Researcher: The target is a DUF7344 domain-containing protein from Halalkalicoccus, possibly just one domain of it. Its site is mostly helical, with adjoining loops.

The target sequence is: MSERSAPLDADGPNPDQHPASAPLDRVFDILATEYRRQVVVRLDRETGTLPFETLVTSVTAMRTGLEPAALEETDREPTRIALYHSHLPKLVDTGVVEFDRETGTVAPGPRLDVVAASLEAVEKLHAS

The starting minibinder, 66 residues long, is: SFKAIYEMYILIKEALERIFKRRVKRAIKEGKGVEEKIKKAGERDPRALEILEEWFIEALKAEANQ

Folding the sequences together gives this model.
């Protein structure tokens, strides 16, 4: 089922933004939320596993502009909740991320690279 | 449209190539574990291209059904 309300659709005219089951609609849905974009950017650099708490710290630093060493638990808690309960489940379900809850680790999934490339392609269109 | 789908496919494919090159450059700059990091990056590149091609075919099929 395609989604008409994807946030990327709100930024301007695109004749191919019709709600259909196209792969671009799936990419737009994945990339619609800043949290998910930040996770994709952070994991794009990884070739193996990363502790979930390291991901939380990295995304929190991106969002606050603070150095990782300056972050307090009150800075990280909103990110942890959002990633654990909402955004990582979505990224896992779509094959973008792998999350091992028993070990508390995350890794790039099979689709991470294509989604990261899609993000870069979209950003390049906006910069031109 | 078929043209728009193809143009997006080309842009994404070019972005995948840039991502791979950046990973190689990063591994070289870091100077430790370079061979292993490049090997892992090389294993991901063919898999990512396969997924992109599958997405492209799916998009063409969806467009043809409209």
């Amino acid at each position: 089922m395609s989604e008409r309300s994807a946030p990327l659709d709100a930024d301007g005219p695109n004749p191919d933004q019709h709600p259909a089951s196209a792969p671009l609609d799936r990419v737009f849905d994945i990339l619609a939320t800043e949290y998910r974009r930040q996770v994709v950017v952070r994991l794009d650099r990884e070739t193996g596993t990363l502790p979930f708490e390291t991901l939380v710290t990295s995304v929190t630093a991106m969002r606050t502009g603070l150095e990782p060493a300056a972050l307090e638990e009150t800075d990280r808690e909103p990110t942890r909740i959002a990633l654990y309960h909402s955004h990582l489940p979505k990224l896992v379900d779509t094959g973008v991320v792998e999350f091992d809850r028993e070990t508390g680790t995350v890794a790039p999934g099979p689709r991470l690279d294509v989604v990261a490339a899609s993000l870069e392609a979209v950003e390049k269109l906006h910069a031109s | 449209s078929f043209k728009a789908i193809y143009e997006m496919y080309i842009l994404i494919k070019e972005a995948l190539e840039r991502i791979f090159k950046r990973r190689v450059k990063r591994a070289i700059k870091e100077g430790k574990g370079v061979e292993e990091k490049i090997k892992k990056a090389g294993e991901r590149d063919p898999r990512a291209l396969e997924i992109l091609e599958e997405w492209f075919i799916e998009a063409l099929k969806a467009e043809a059904n409209q």

How do they meet?

Modeller: Binder helix 1 lies along the target helix around V114, A117 and E120, while binder helix 2 reaches target P23, R111 and V114. The structures are computed, and every effect described comes from a model's rating of the interface, with nothing measured. Each step mutates the best design so far, the parent.

Researcher: Binder A4 has no steady contact, and A59 rests on target P23. What does A4H+A59Y do?

Modeller: It is expected to hurt badly, leaving no reliable binding pose. Tyrosine may be too bulky beside target P23, though its effect cannot be separated from the histidine's.

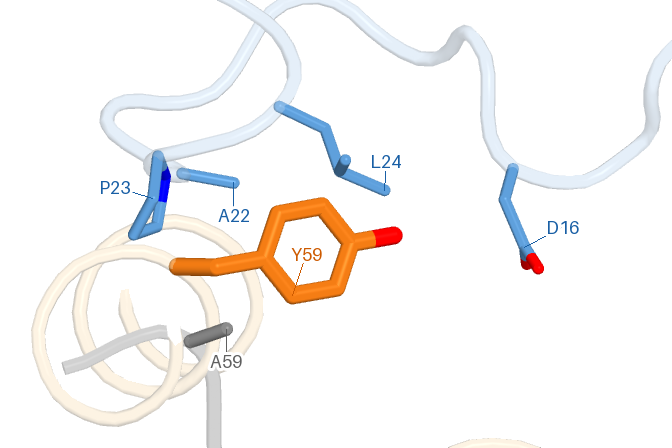
A59Y is overlaid on the parent's pose near target P23 and L24, with the old side chain gray, the new orange and target residues blue. Here and below, any dashes link polar atoms that lie close in one sampled model; the text counts only contacts that most of the models share.

Researcher: What about L11T+R47V+A48G+L52I? Binder L11 touches target L125, L52 meets target V114, A48 grazes target D113 and V114, and R47 has no steady partner.

Modeller: Predicted affinity is far lower, and the binder's placement becomes uncertain. Threonine may offer too little nonpolar surface, and glycine may loosen helix 2.

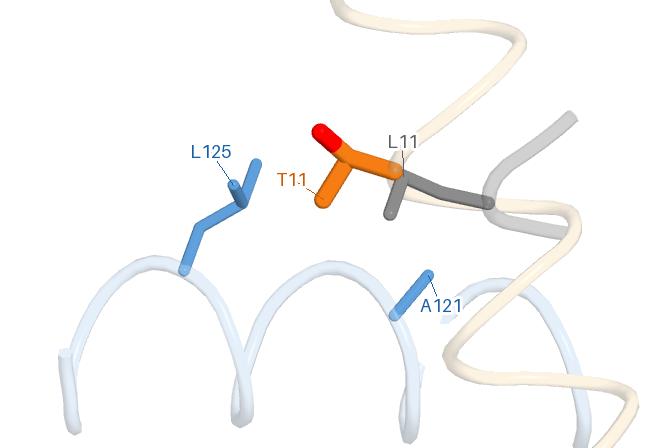
L11T is laid onto the parent's pose beside target A121 and L125.

Researcher: Binder I12 sits against target A117 and S118, and E58 against target P23. How does I12V+E58I fare?

Modeller: The pair is predicted to destabilize the complex severely, with no dependable pose. Valine may underfill a snug contact, while isoleucine removes a charge near target R26.

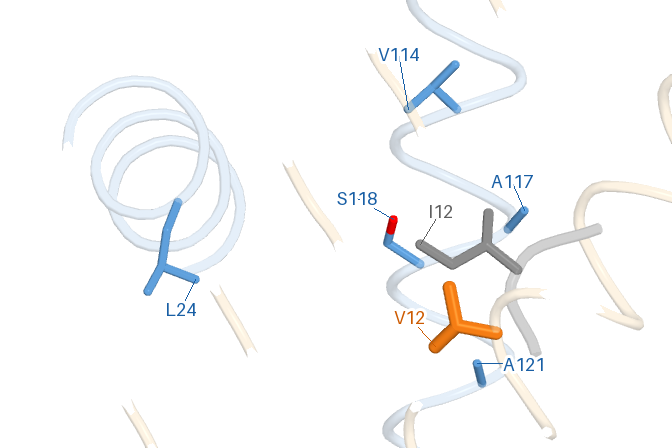
I12V is shown with target V114, A117 and S118.

Researcher: And R44V+W55F? Binder R44 forms a salt bridge with target D113, touches P108 and hydrogen-bonds to the E46 backbone. Binder W55 covers target P23, V27, R111 and V114.

Modeller: This is predicted to be harmless but no improvement, so the parent stays. Binder V44 loses steady contact, while F55 keeps target V27 and V114. Binder F20 gains target D113, R23 gains target T47, and binder R26 hydrogen-bonds to the backbone of target R45. These gains and the retained aromatic ring may offset the losses.

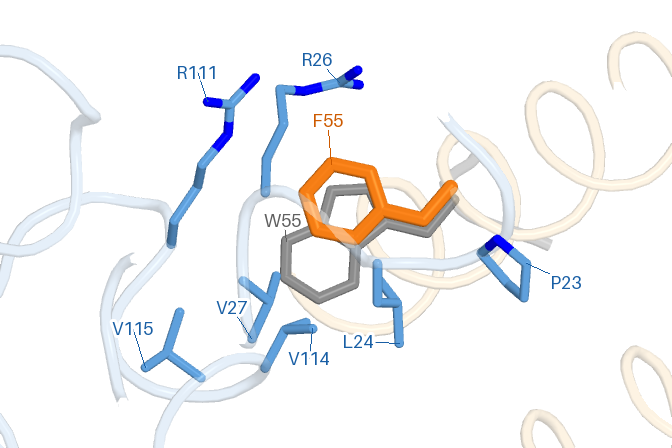
W55F is shown among target P23, V27, R111 and V114.

Researcher: What of L16E+R18I+R47N+E58Q? Binder L16 lies on target D113, V114 and A117. Binder R18 pairs with target E120 near K124, while binder R47 is free and E58 touches target P23.

Modeller: They are predicted to be very harmful, and no clear pose emerges. A plausible cause is glutamate replacing a packed leucine beside the negative target D113.

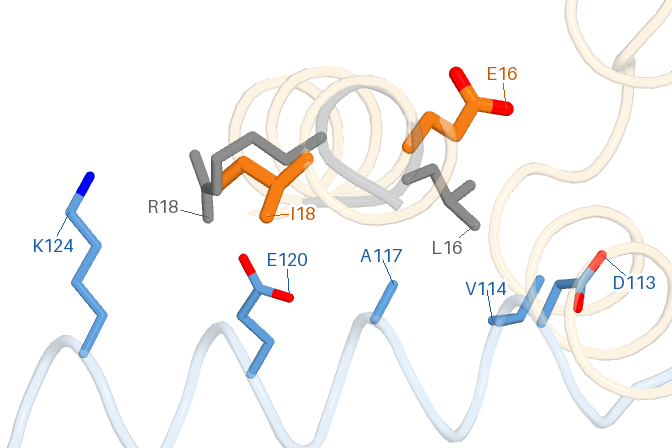
R18I and L16E are overlaid on the parent's pose near target D113, A117 and E120.

Researcher: Suppose the step is just R18H+E58Q, changing those same partners of target E120 and P23?

Modeller: Predicted affinity is much lower, without a trustworthy pose. E58Q recurs here, casting suspicion on the loss of that glutamate, but neither mutation is isolated.

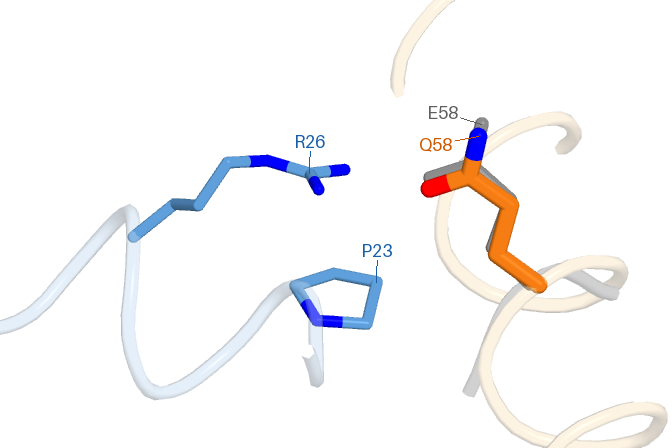
E58Q is laid onto the parent's pose beside target P23 and R26.

Researcher: Binder R23 forms salt bridges with target D44 and D113, and W55 covers the patch around target V114. What happens with R23Y+W55G?

Modeller: That is expected to hurt greatly, and the binder has no settled placement. Unlike phenylalanine, glycine leaves nothing to cover the patch, and tyrosine cannot form salt bridges. Either loss could matter.

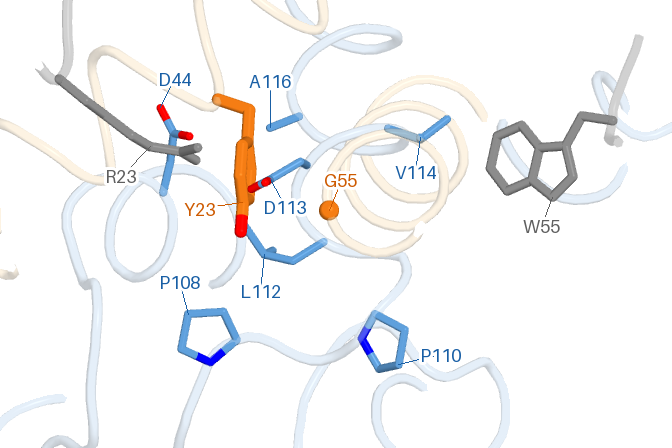
W55G and R23Y are overlaid on the parent's pose near target D44, D113 and V114.

Researcher: How about R22E+A59E? Binder R22 pairs with target E120, and A59 touches target P23.

Modeller: The step is predicted to destabilize the complex sharply, giving no reliable pose. The charge reversal at binder position 22 probably turns attraction to target E120 into repulsion.

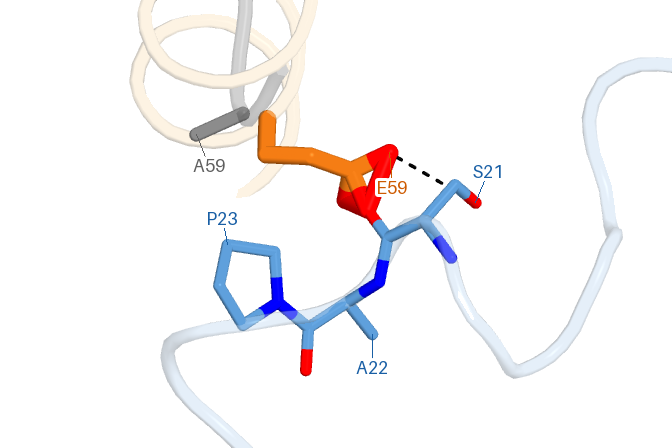
A59E is shown beside target S21, A22 and P23.

Researcher: And L16H+R26W+I51K+E58Y? Binder L16 and I51 both touch target V114, binder R26 rests on target R45, and E58 on target P23.

Modeller: Predicted affinity is far lower, with the pose unresolved. Polar side chains around target V114 may spoil the hydrophobic packing, although the other mutations could contribute.

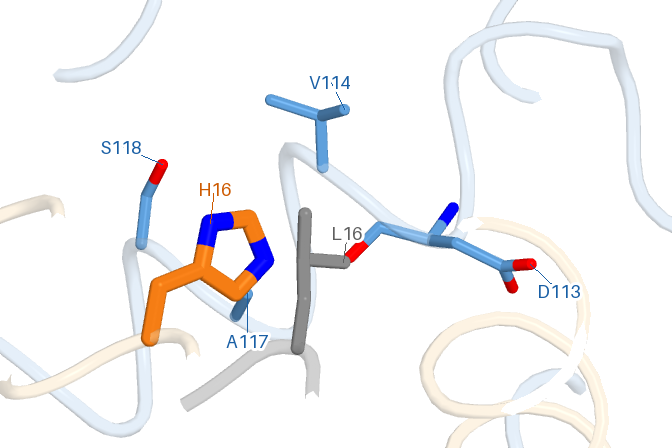
L16H is laid onto the parent's pose near target D113, V114 and A117.

Researcher: Binder L11 touches target L125, and I19 lies on target A116 and A117. What does L11M+I19K do?

Modeller: It is expected to help, and becomes the parent. Binder M11 reaches target A121 as well as L125. Binder K19 touches target D113 and takes over the salt bridge to target D44 from binder R23. Flexible nonpolar reach and an added positive charge may outweigh a new, unfavorable approach of binder D45 to target D113.

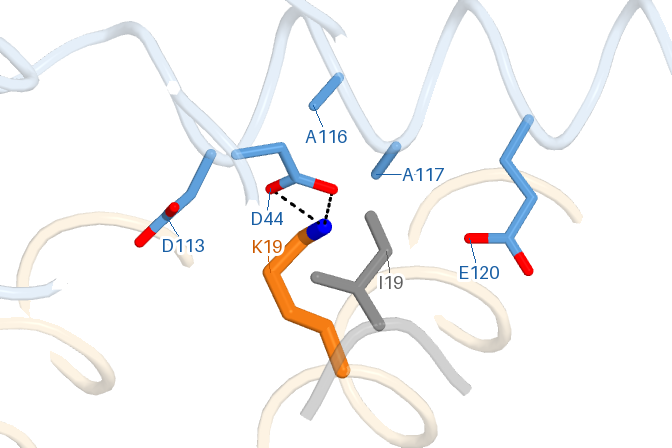
I19K is shown with target D44, D113, A116 and A117.

Researcher: From there, what about K19R+R26F+A48V+A62R? Binder K19 pairs with target D44, binder R26 brushes target R45, A48 grazes target D113 and V114, and A62 touches target A20.

Modeller: The combination is predicted to be very harmful, with no convincing pose. Larger residues may not fit where the alanines sit, but no contacts are available to confirm that.

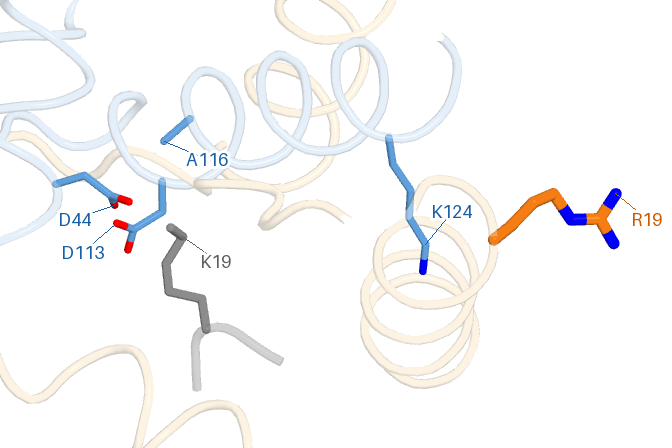
K19R is overlaid on the parent's pose near target D44 and D113.

Researcher: Neither binder E30 nor A64 steadily touches the target. How does E30S+A64E fare?

Modeller: Predicted affinity is lower. Neither new residue makes a steady contact, so the interface does not explain the result.

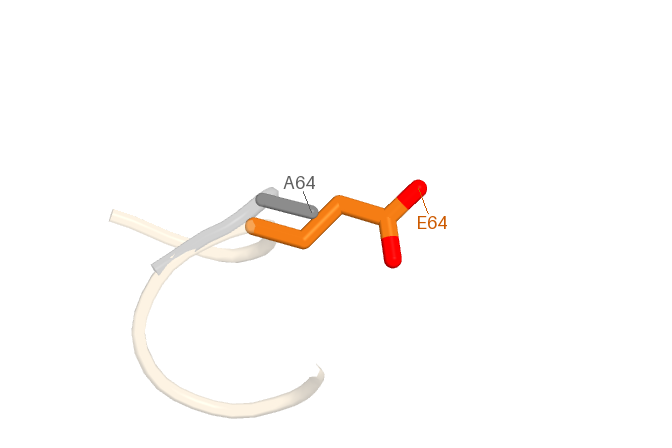
A64E is shown with no target residue near enough to draw.

Researcher: And I12L+I51E? Binder I12 meets target A117 and S118, while binder I51 lies against target P110, R111 and V114.

Modeller: This is expected to hurt severely, and the placement is unreliable. Glutamate probably suits the nonpolar contact poorly, and leucine's different branching may also fit badly.

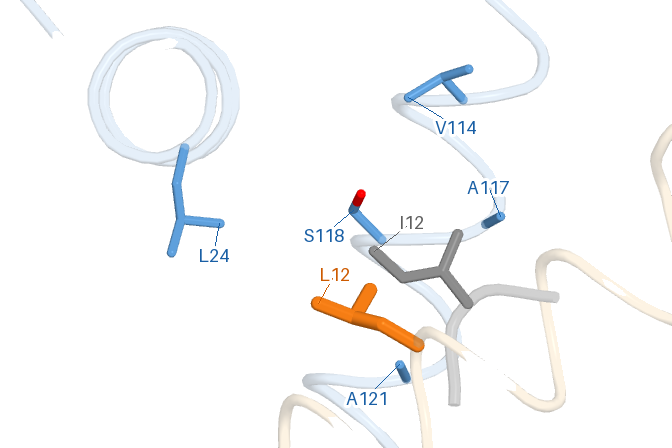
I12L is shown near target A117, S118 and A121.

Researcher: What comes of M8L+R18E+P46Y+A59E? Binder M8 touches target L24, and R18 pairs with target E120 near K124. Binder P46 has no steady partner, and A59 skims target S21 and P23.

Modeller: The set is predicted to stabilize the complex and is carried forward. The pose shifts. Binder L8 keeps target L24, and E59 now lies against that leucine and hydrogen-bonds to its backbone. Binder E18 and Y46 have no steady contacts. Binder M11 gains target K124, and K19 pairs with target E120, which binder A15 leaves. Binder D45 also moves clear of target D113.

The new bonds and reduced like-charge crowding may explain the gain. Since A59E is tolerated here, R22E looks the likelier cause of their earlier joint result.

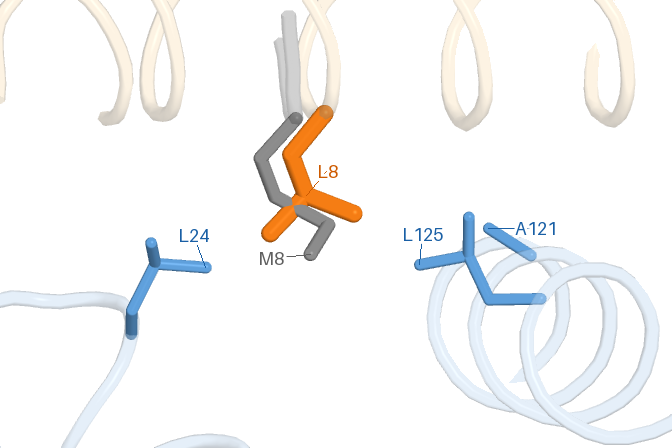
M8L is shown with target L24, A121 and L125.

Researcher: Binder Y6 and R47 both lack steady target contacts. What does Y6R+R47K do?

Modeller: Predicted affinity is higher, making this the parent. Binder R6 stays free, and K47 only brushes target P110. Elsewhere, binder Y9 gains target L24, E59 gains target P23, and R23 hydrogen-bonds to the backbone of target D44. The effect seems indirect, as the mutated residues' own contacts explain little.

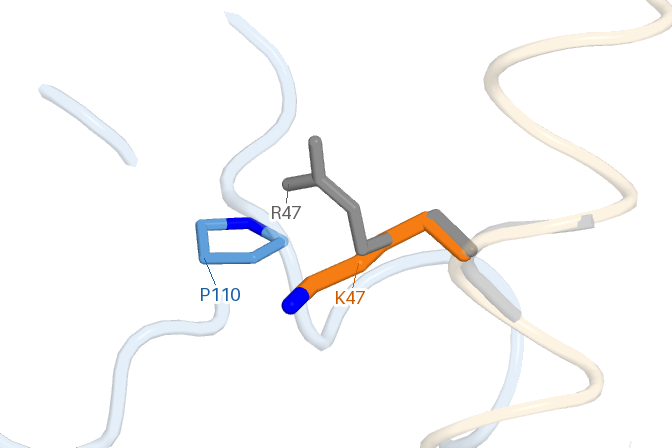
R47K is shown beside target P110.

Researcher: How about A48E+E58K? Binder A48 grazes target D113 and V114, while binder E58 touches target P23 and forms a salt bridge with target R26.

Modeller: It is predicted to be very harmful, leaving no credible pose. Both mutations could create repulsion, glutamate with target D113 and lysine with target R26.

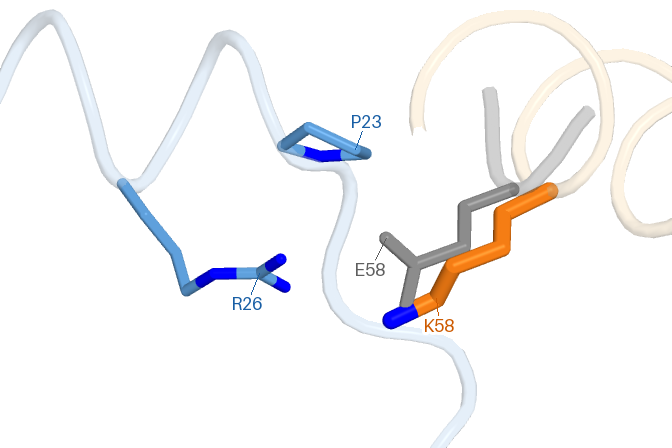
E58K is laid onto the parent's pose beside target P23 and R26.

Researcher: Which design is best overall?

Modeller: The one combining L11M+I19K, M8L+R18E+P46Y+A59E and Y6R+R47K. Its predicted affinity is far higher than the starting design's, and its interface is modelled with confidence.

Its sequence is: SFKAIRELYIMIKEALEEKFKRRVKRAIKEGKGVEEKIKKAGERDYKALEILEEWFIEELKAEANQ

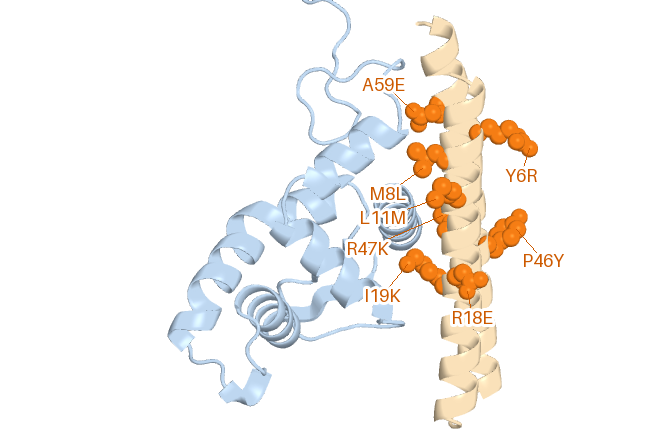
The final complex shows the target in pale blue, the binder in pale orange and side chains changed from the start as orange spheres.

Researcher: What does this target want from a binder?

Modeller: Mutations always come in groups here, so single-position preferences are inferences. The predictions favor a hydrophobic center, with binder I12, L16, I51 and an aromatic residue at 55 covering the surface around target V114 and A117. Beside it, binder L8 and Y9 cover target L24, and binder M11 reaches target A121 and L125.

Around that center, they favor complementary charges: binder K19, R22 and R23 facing target D44, D113 and E120, and binder E58 facing target R26. Binder E59 adds a hydrogen bond to the backbone of target L24, while binder R18 and R44 appear replaceable.

They disfavor polar or charged residues at binder positions 16 and 51, reshaping I12, stripping the ring from 55, replacing the small A48, and reversing the charge at 22 or 58.